# Side-chain swaps in a minibinder against a Synechococcales peptidase-domain protein

The target was the peptidase S24/S26A/S26B/S26C domain-containing protein from Synechococcales.

Target sequence: MPEALPSHAPRTGAAIDLQRLLIPDPARTVLLRVGGDSMVGAGIHHGDLVVVERHPTPRDGQLVVARLADGFTLKRLRRQDQRWLLVAAHPAYPTLALGEGELWGVVTHAIRSFSP

Starting minibinder: SREERERERGRKVTVIIVVPQLTERNLATLERRTRGMIERNGFRYSFVGGDYLVIEAPRGSRAFPDVLDRTFEIRREILREQERERERERERER

This is the structural model for those sequences.
């Protein structure tokens, strides 16, 4: 039987805390499972988890979750003059104006699982 | 039909809400305050490992963003009360 890795008792841990690394502000964070393919050009695929922070001040170029009349959508945020645009990373999807929609949150990470 | 149900299951949104280091009492409070609202909207609800609240909803549900916002606000209220309790404890120790 292989032995467990030895403890490094005299060292305080240098272990990576993935939750703290990926979710530095848990009170403002949710994870969403991606549905659809509008952002494959940004490396985000159906079935991925995205880490989303609720932000008061989104910035141009960020990946965002927007709330539109028909639910959430995942897009890249672009500032054009005094307007926000929602840009897909897939040629089949048109650029939309945010309009009456809401910038619901900013995507900071995508996590993909590969199963055997 | 079964085939229709399987297609509809493929159109779900899954949300995982990270519950930070809430006390066991406050985790139970979060569950108690959110489960009914989530289930009344036809969404599925589970609480995984003490750290995560998992909600599944049909893709494109109009109620889903509002349910999430309400759940998020309830979590914020609970966290604020927990922090106030910690501050009161620290003041007594001075």
């Amino acid at each position: 039987m292989p032995e467990a890795l030895p403890s490094h008792a005299p060292r305080t841990g240098a272990a990576i805390d993935l939750q703290r690394l990926l979710i530095p502000d848990p009170a403002r964070t949710v994870l969403l499972r991606v549905g659809g393919d509008s952002m494959v050009g940004a490396g985000i695929h159906h079935g991925d988890l995205v880490v989303v922070e609720r932000h008061p001040t989104p910035r141009d170029g960020q990946l965002v979750v927007a709330r539109l009349a028909d639910g959430f959508t995942l897009k890249r945020l672009r500032r054009q003059d005094q307007r926000w645009l929602l840009v897909a990373a897939h040629p089949a999807y048109p650029t939309l104006a945010l309009g009456e929609g809401e910038l619901w949150g900013v995507v900071t990470h995508a996590i993909r699982s590969f199963s055997p | 039909s079964r085939e229709e149900r399987e297609r509809e299951r493929g159109r779900k949104v899954t949300v995982i809400i990270v519950v930070p280091q809430l006390t066991e009492r406050n985790l139970a409070t979060l569950e108690r305050r959110t489960r009914g609202m989530i289930e009344r909207n036809g969404f599925r609800y589970s609480f995984v490992g003490g750290d995560y609240l998992v909600i599944e909803a049909p893709r494109g549900s109009r109620a889903f963003p509002d349910v999430l916002d309400r759940t998020f606000e309830i979590r914020r209220e609970i966290l604020r009360e927990q922090e106030r309790e910690r501050e009161r404890e620290r003041e007594r120790e001075r």

Nothing was measured experimentally; all structures and binding effects are computational predictions.

## Round 1: Asp69 to Glu

Asp69, on binder helix 3, formed salt bridges with target Arg54 and Arg67 and hydrogen-bonded to Trp104. Versus the starting template, the Glu variant was predicted to bind equally well. The longer acid lost target Arg67 and approached the like-charged Glu102, apparently at little cost. Asp69 stayed.

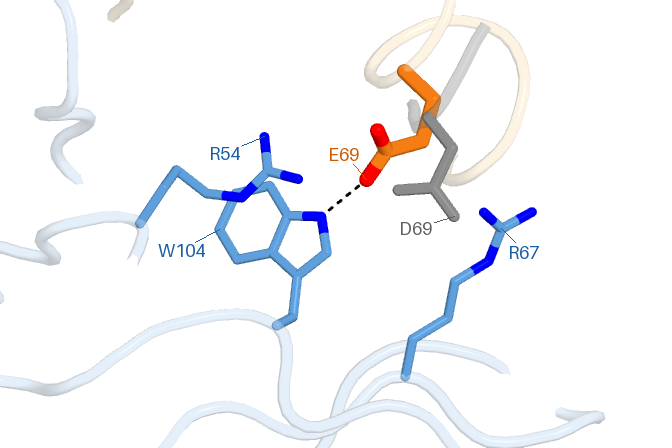
Binder Asp69 (gray) to Glu (orange), with target Arg54, Arg67 and Trp104 in blue. Each close-up shows one of several predicted models, with close polar atoms joined by dashes; the text follows the consensus of the predictions, so the two can differ.

## Round 2: Phe64 to Leu

Phe64, on binder helix 3, rested against target Phe72. For predicted binding, the swap was inconsequential. Leu touched the same ring, suggesting that this hydrophobic contact did not require an aromatic partner. The template kept Phe64.

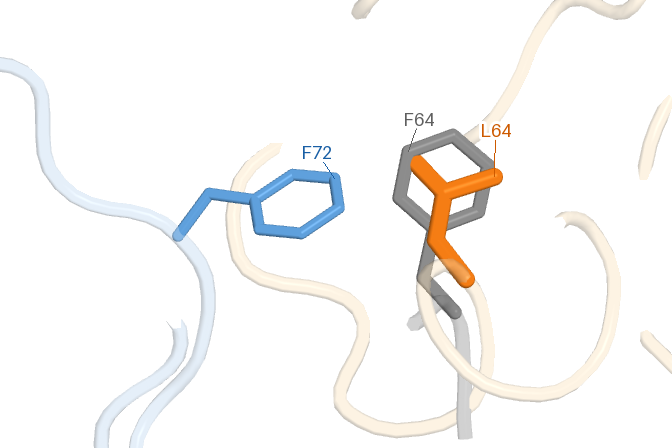
Phe64 to Leu, beside target Phe72.

## Round 3: Val13 to Ala

Val13, on binder strand 1, only grazed target Arg33. With Ala, the modelled binder held the target just as firmly. Ala made no lasting contact, but there had probably been little to lose. Val13 stayed.

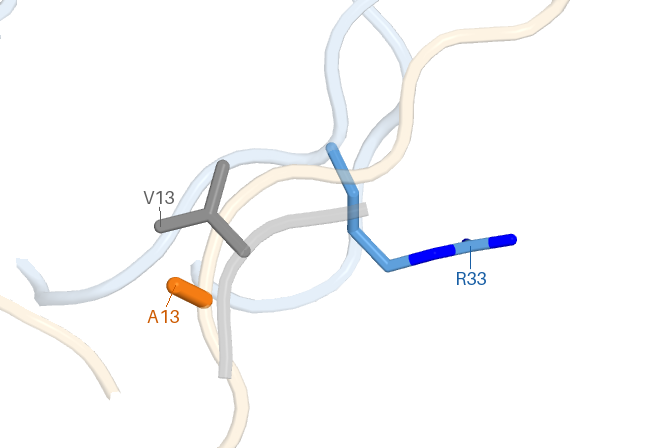
Val13 to Ala, with target Arg33.

## Round 4: Pro20 to Asn

Pro20, in the binder loop after strand 1, lay against target Pro26. The computed verdict on Asn: stabilizing for binding. Asn20 hydrogen-bonded to target Gln19, while binder Tyr52 gave up its bond to that residue. The amide may have been the better-placed partner, or removing proline may have relaxed the loop. Asn20 entered the template.

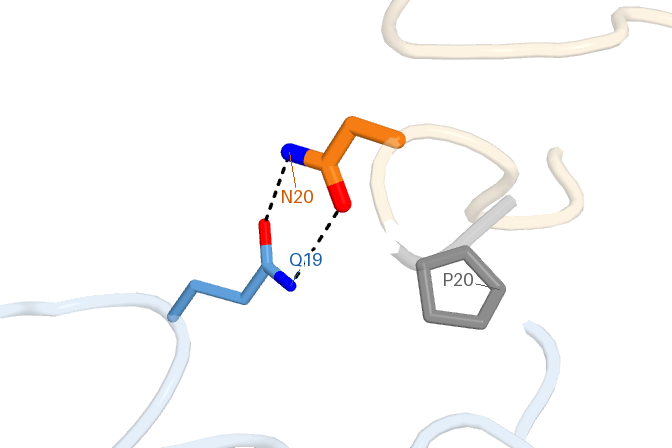
Pro20 to Asn near target Gln19, with the old binder overlaid on the new pose.

## Round 5: Arg75 to Phe

Arg75, on binder helix 3, hydrogen-bonded to the backbone of target Pro26 and Ala27 and leaned on Ala27. With Phe in place, the binder was predicted to outperform the template.

The ring kept the Ala27 contact, and binder Arg76 now bonded to that residue's backbone. Binder Val15 and Gln21 reached target Val30 and Pro26, respectively, while binder Ile16 and Phe72 left target Leu49 and Arg54. Phe probably suited the nonpolar side chains of this target loop, with its neighbor taking over the polar role. Phe75 was carried forward.

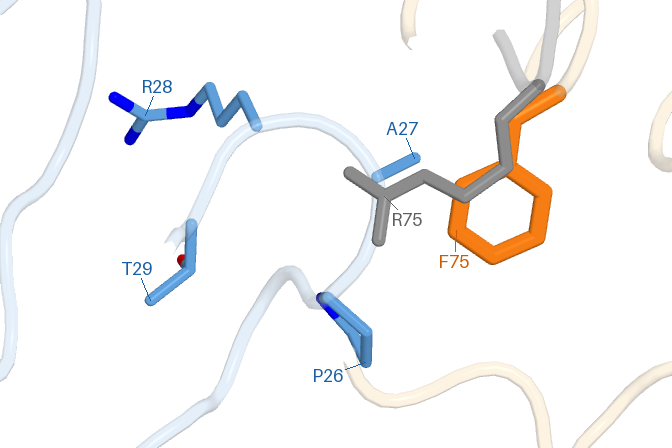
Arg75 to Phe, with target Pro26, Ala27, Arg28 and Thr29.

## Round 6: Arg76 to Met

Arg76, on binder helix 3, touched target Ala27 and bonded to its backbone. The model said Met weakened the interface. Met still touched Ala27 but could not donate the hydrogen bond, a possible contributor to the loss. Arg76 stayed.

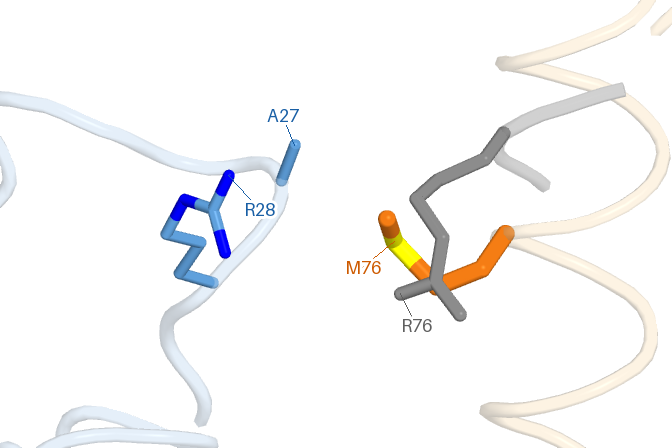
Arg76 to Met, with target Ala27 and Arg28.

## Round 7: Pro65 to Ile

Pro65, on binder helix 3, sat against target Arg67 and Phe72. Versus the template, the Ile variant was computed to be an equally good binder. Ile also reached target Trp104, and binder Arg59 bonded to the backbone of target Phe72. Losses elsewhere, including binder Asp66's salt bridge to target Arg67, may have offset these gains. Pro65 was retained.

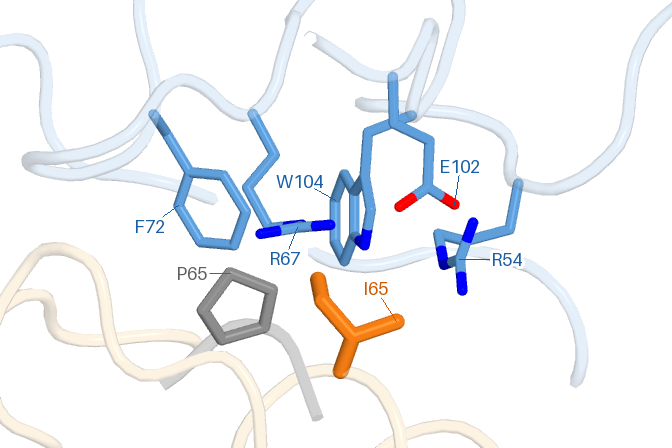
Pro65 to Ile, with target residues including Arg67, Phe72 and Trp104.

## Round 8: Val18 to Ala

Val18, on binder strand 1, contacted target Gln19. Shortening it was inconsequential for modelled binding. Ala only brushed target Gln19, Ile23 and Pro26, so the valine's packing probably contributed little. The template was unchanged.

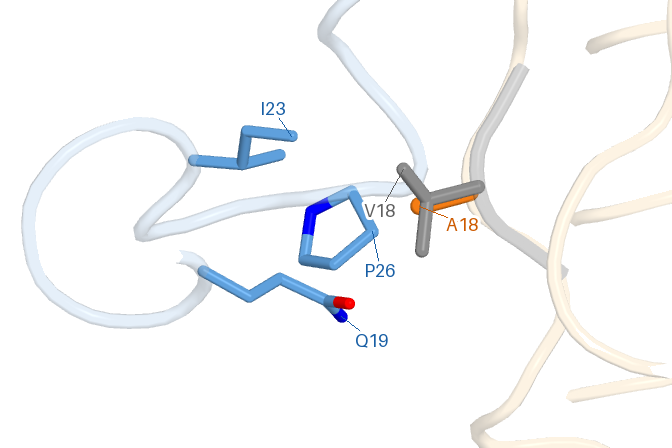
Val18 to Ala, with target Gln19, Ile23 and Pro26.

## Round 9: Phe72 to Leu

The binder's own Phe72, on helix 3, spanned target Ala27, Arg28, Thr29 and Val30. With Leu, the binder was predicted to hold the target far more firmly.

Leu touched only Ala27 and Val30, but packing appeared elsewhere: binder Ile17 with target Val30, binder Val18 with target Ile23, and binder Asp69 with target Trp104. The bulky ring had possibly kept helix and strand from settling onto the target. Leu72 joined the template.

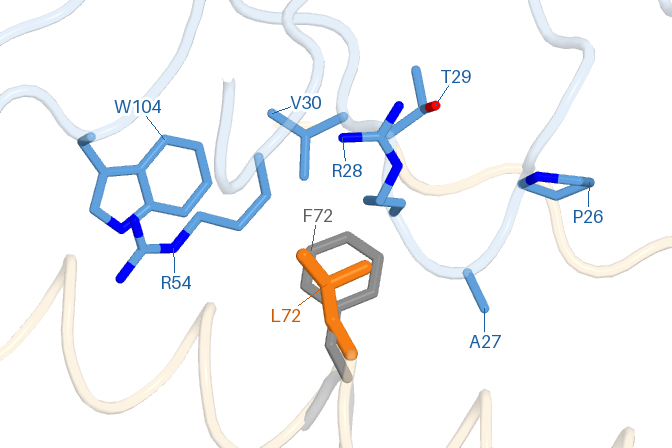
Binder Phe72 to Leu, with target Pro26 through Val30, Arg54 and Trp104.

## Round 10: Gly60 to Ala

Gly60, in a binder loop, skimmed target Asp70 and Gly71. The computed verdict on Ala: neutral for binding. It made only faint contact with Asp70, so the added methyl probably buried little surface. Gly60 stayed.

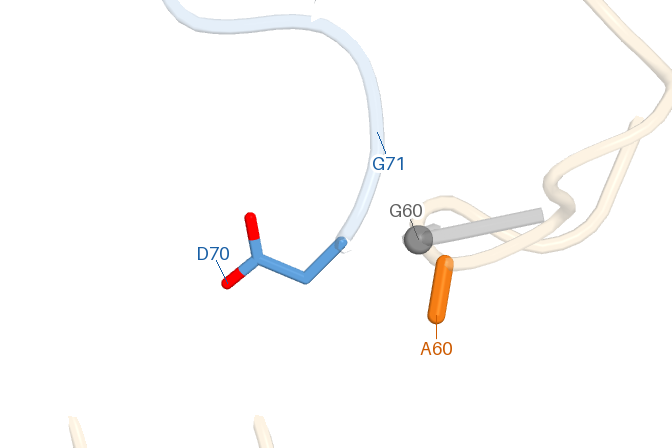
Gly60 to Ala, with target Asp70 and Gly71.

## Round 11: Arg76 to Ala

Binder Arg76 still lay against target Ala27 and bonded to its backbone. With Ala in place, the binder matched the template in predicted binding. Ala hardly reached the target, suggesting that the hydrogen bond was dispensable here and might not explain the earlier Met result. Arg76 was kept.

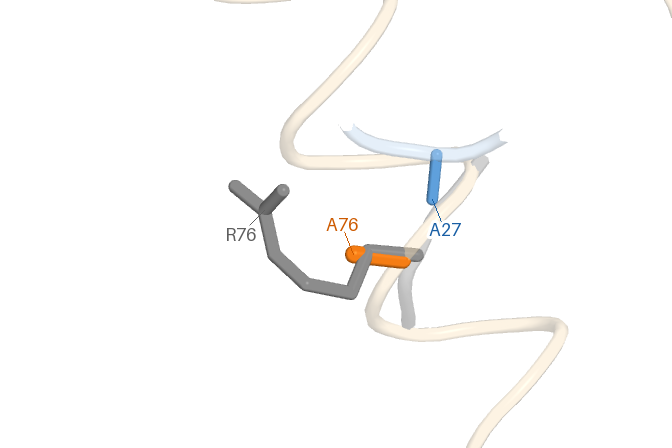
Arg76 to Ala, with target Ala27.

## Round 12: Arg62 to Leu

Arg62, in the binder loop before helix 3, hydrogen-bonded to the backbone of target Ala69 and, through its own backbone, to target Arg67. The model said Leu left binding strength intact. Only the Arg67 bond survived, so the arginine side chain seemed to add little. Arg62 stayed.

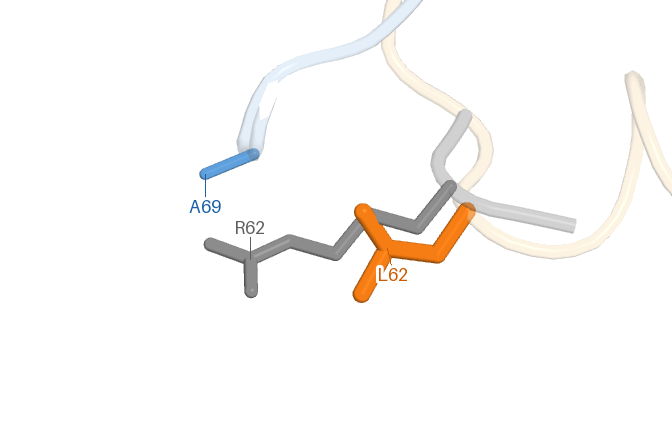
Arg62 to Leu, with target Ala69.

## Round 13: Asn20 to Ala

Binder loop residue Asn20 hydrogen-bonded to target Gln19. Versus the template, the Ala variant was predicted to be the weaker binder. Ala had no stable contact, and although binder Leu68 reached target Val30, binder Ile16, Ile17 and Val18 all lost packing. The amide had probably helped seat the adjoining strand. Asn20 was retained.

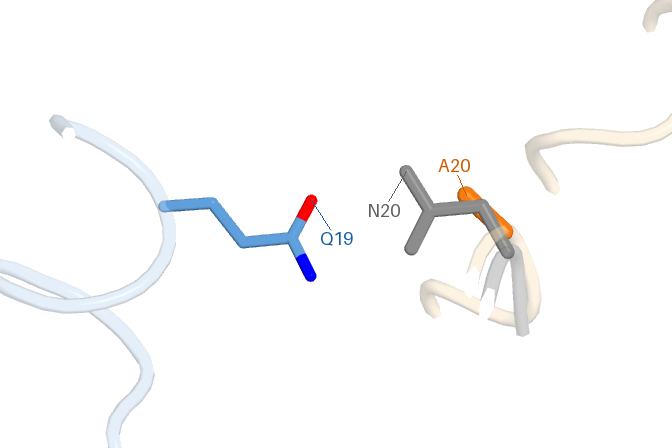
Asn20 to Ala, with target Gln19.

## Round 14: Leu72 to Val

Leu72, on binder helix 3, nestled against target Ala27 and Val30. For predicted binding, Val was very harmful. It scarcely reached either residue, and binder Arg62, Phe75 and Arg76 lost contacts too. Val was probably too short for this site, and its beta-branching suits helices less well. Leu72 stayed.

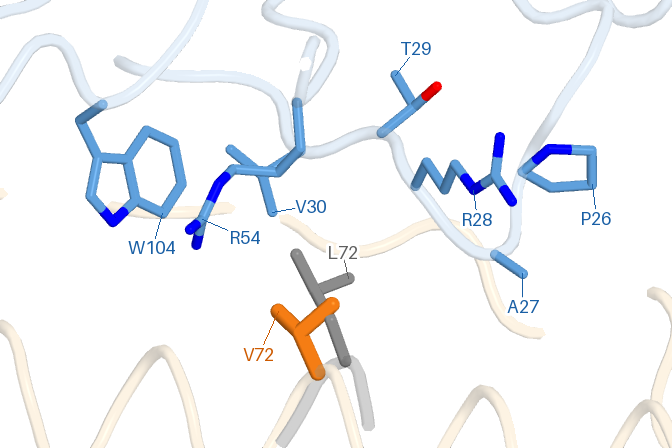
Leu72 to Val, with target Pro26 through Val30, Arg54 and Trp104.

## Round 15: Arg76 to Lys

This swap kept the charge of binder Arg76, which touched and hydrogen-bonded to target Ala27. With Lys, the modelled binder held the target just as firmly. Lys preserved the packing without the bond, again suggesting that the bond was optional. The template kept Arg76.

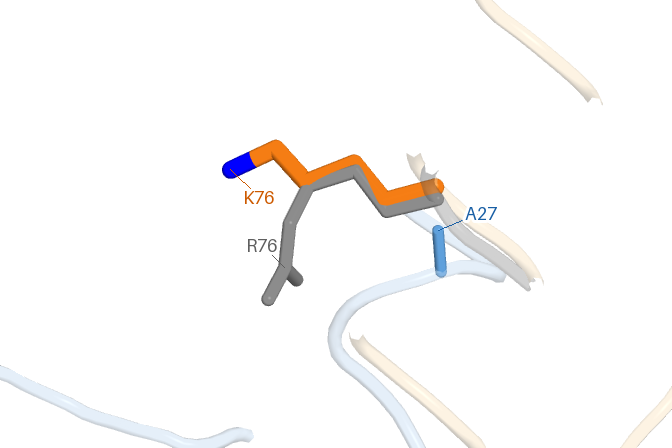
Arg76 to Lys, with target Ala27.

## Round 16: Asn20 to Tyr

Binder Asn20, the loop's hydrogen-bond partner for target Gln19, was exchanged for an aromatic residue. The computed verdict: strongly destabilizing for binding. Tyr lay against Gln19 without bonding to it. Because Ala also lost the bond but cost less, the ring's bulk was probably an added burden. Asn20 stayed.

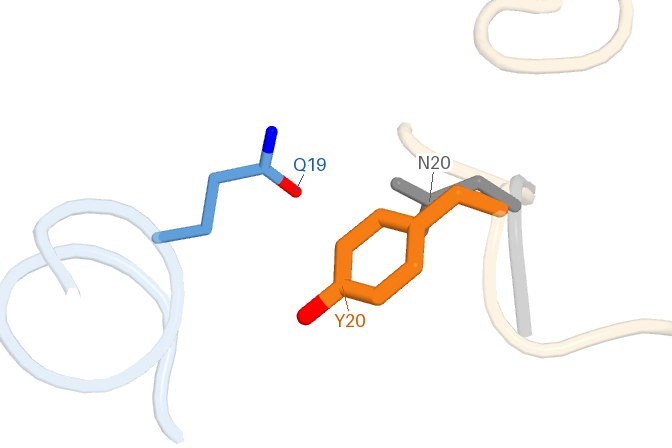
Asn20 to Tyr, with target Gln19.

## Round 17: Arg11 to Gly

Arg11, in the binder loop before strand 1, hydrogen-bonded to target His46. With Gly in place, the binder was predicted to match the template. Gly made no persistent contact; the lost bond may have been worth little in competition with water. Arg11 was kept.

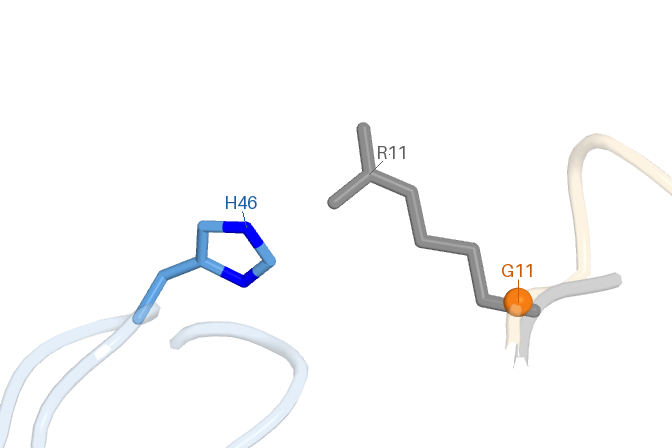
Arg11 to Gly, with target His46.

## Round 18: Leu72 to Gln

Binder Leu72 made nonpolar contact with target Ala27 and Val30. The model said Gln weakened the interface. Gln hydrogen-bonded to the backbone of target Ala27 and Thr29, but binder Val18, Asp69 and Phe75 lost packing, and binder Arg76 neared the like-charged target Arg28. The new bonds probably did not repay the cost of burying an amide. Leu72 stayed.

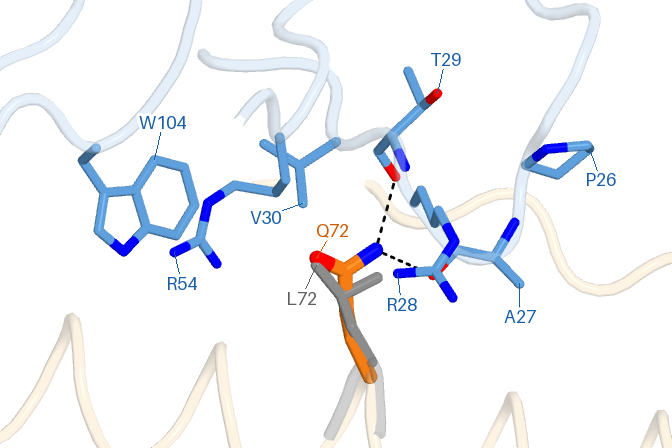
Leu72 to Gln, with target Pro26 through Val30, Arg54 and Trp104.

## Round 19: Arg76 to Met

Binder Arg76, touching and bonded to target Ala27, was again swapped for Met, now alongside Leu72. Versus the template, the variant was predicted to be the weaker binder. Met rested on target Ala27 and Arg28 without the hydrogen bond. Ala and Lys had lost that bond harmlessly, so the contacts did not explain the penalty. Arg76 stayed.

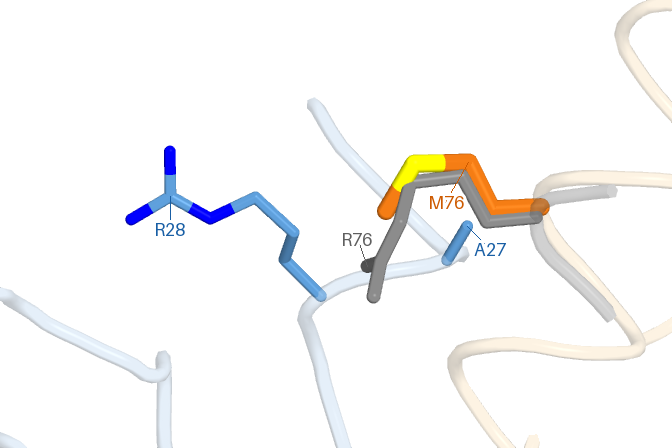
Arg76 to Met, beside target Ala27 and Arg28.

## The best design and what the predictions favor

The best design combined Pro20 to Asn, Arg75 to Phe and Phe72 to Leu. Its interface was confidently modelled, and it was predicted to bind far better than the start.

Final sequence: SREERERERGRKVTVIIVVNQLTERNLATLERRTRGMIERNGFRYSFVGGDYLVIEAPRGSRAFPDVLDRTLEIFREILREQERERERERERER

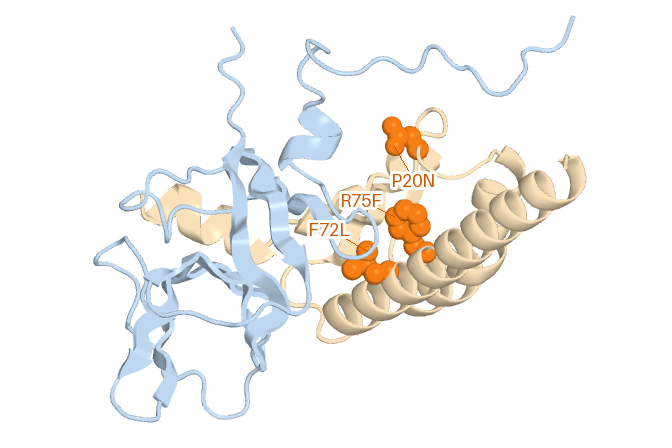
The final complex, with the target pale blue, the binder pale orange and side chains that differ from the start as orange spheres.

The predictions favor a medium-sized hydrophobic side chain at binder position 72, facing target Ala27 and Val30: Leu did far better than bulky Phe or short Val, and better than polar Gln. They prefer Phe to Arg at binder position 75, against target Pro26 and Ala27. At binder position 20 they favor a compact hydrogen-bonding partner for target Gln19, with Asn ahead of Pro and Ala and far ahead of Tyr.

Around these positions, the favored design pairs its strand 1 backbone with target Leu31 and Arg33, while helix 3 covers target Phe72 and Trp104 with nonpolar side chains and meets target Arg54 and Arg67 with acids. Binder positions 11, 13, 18, 60, 62, 64, 65 and 69 each tolerated the one swap tried. At binder position 76, the predictions accept Arg, Lys or Ala and argue against Met.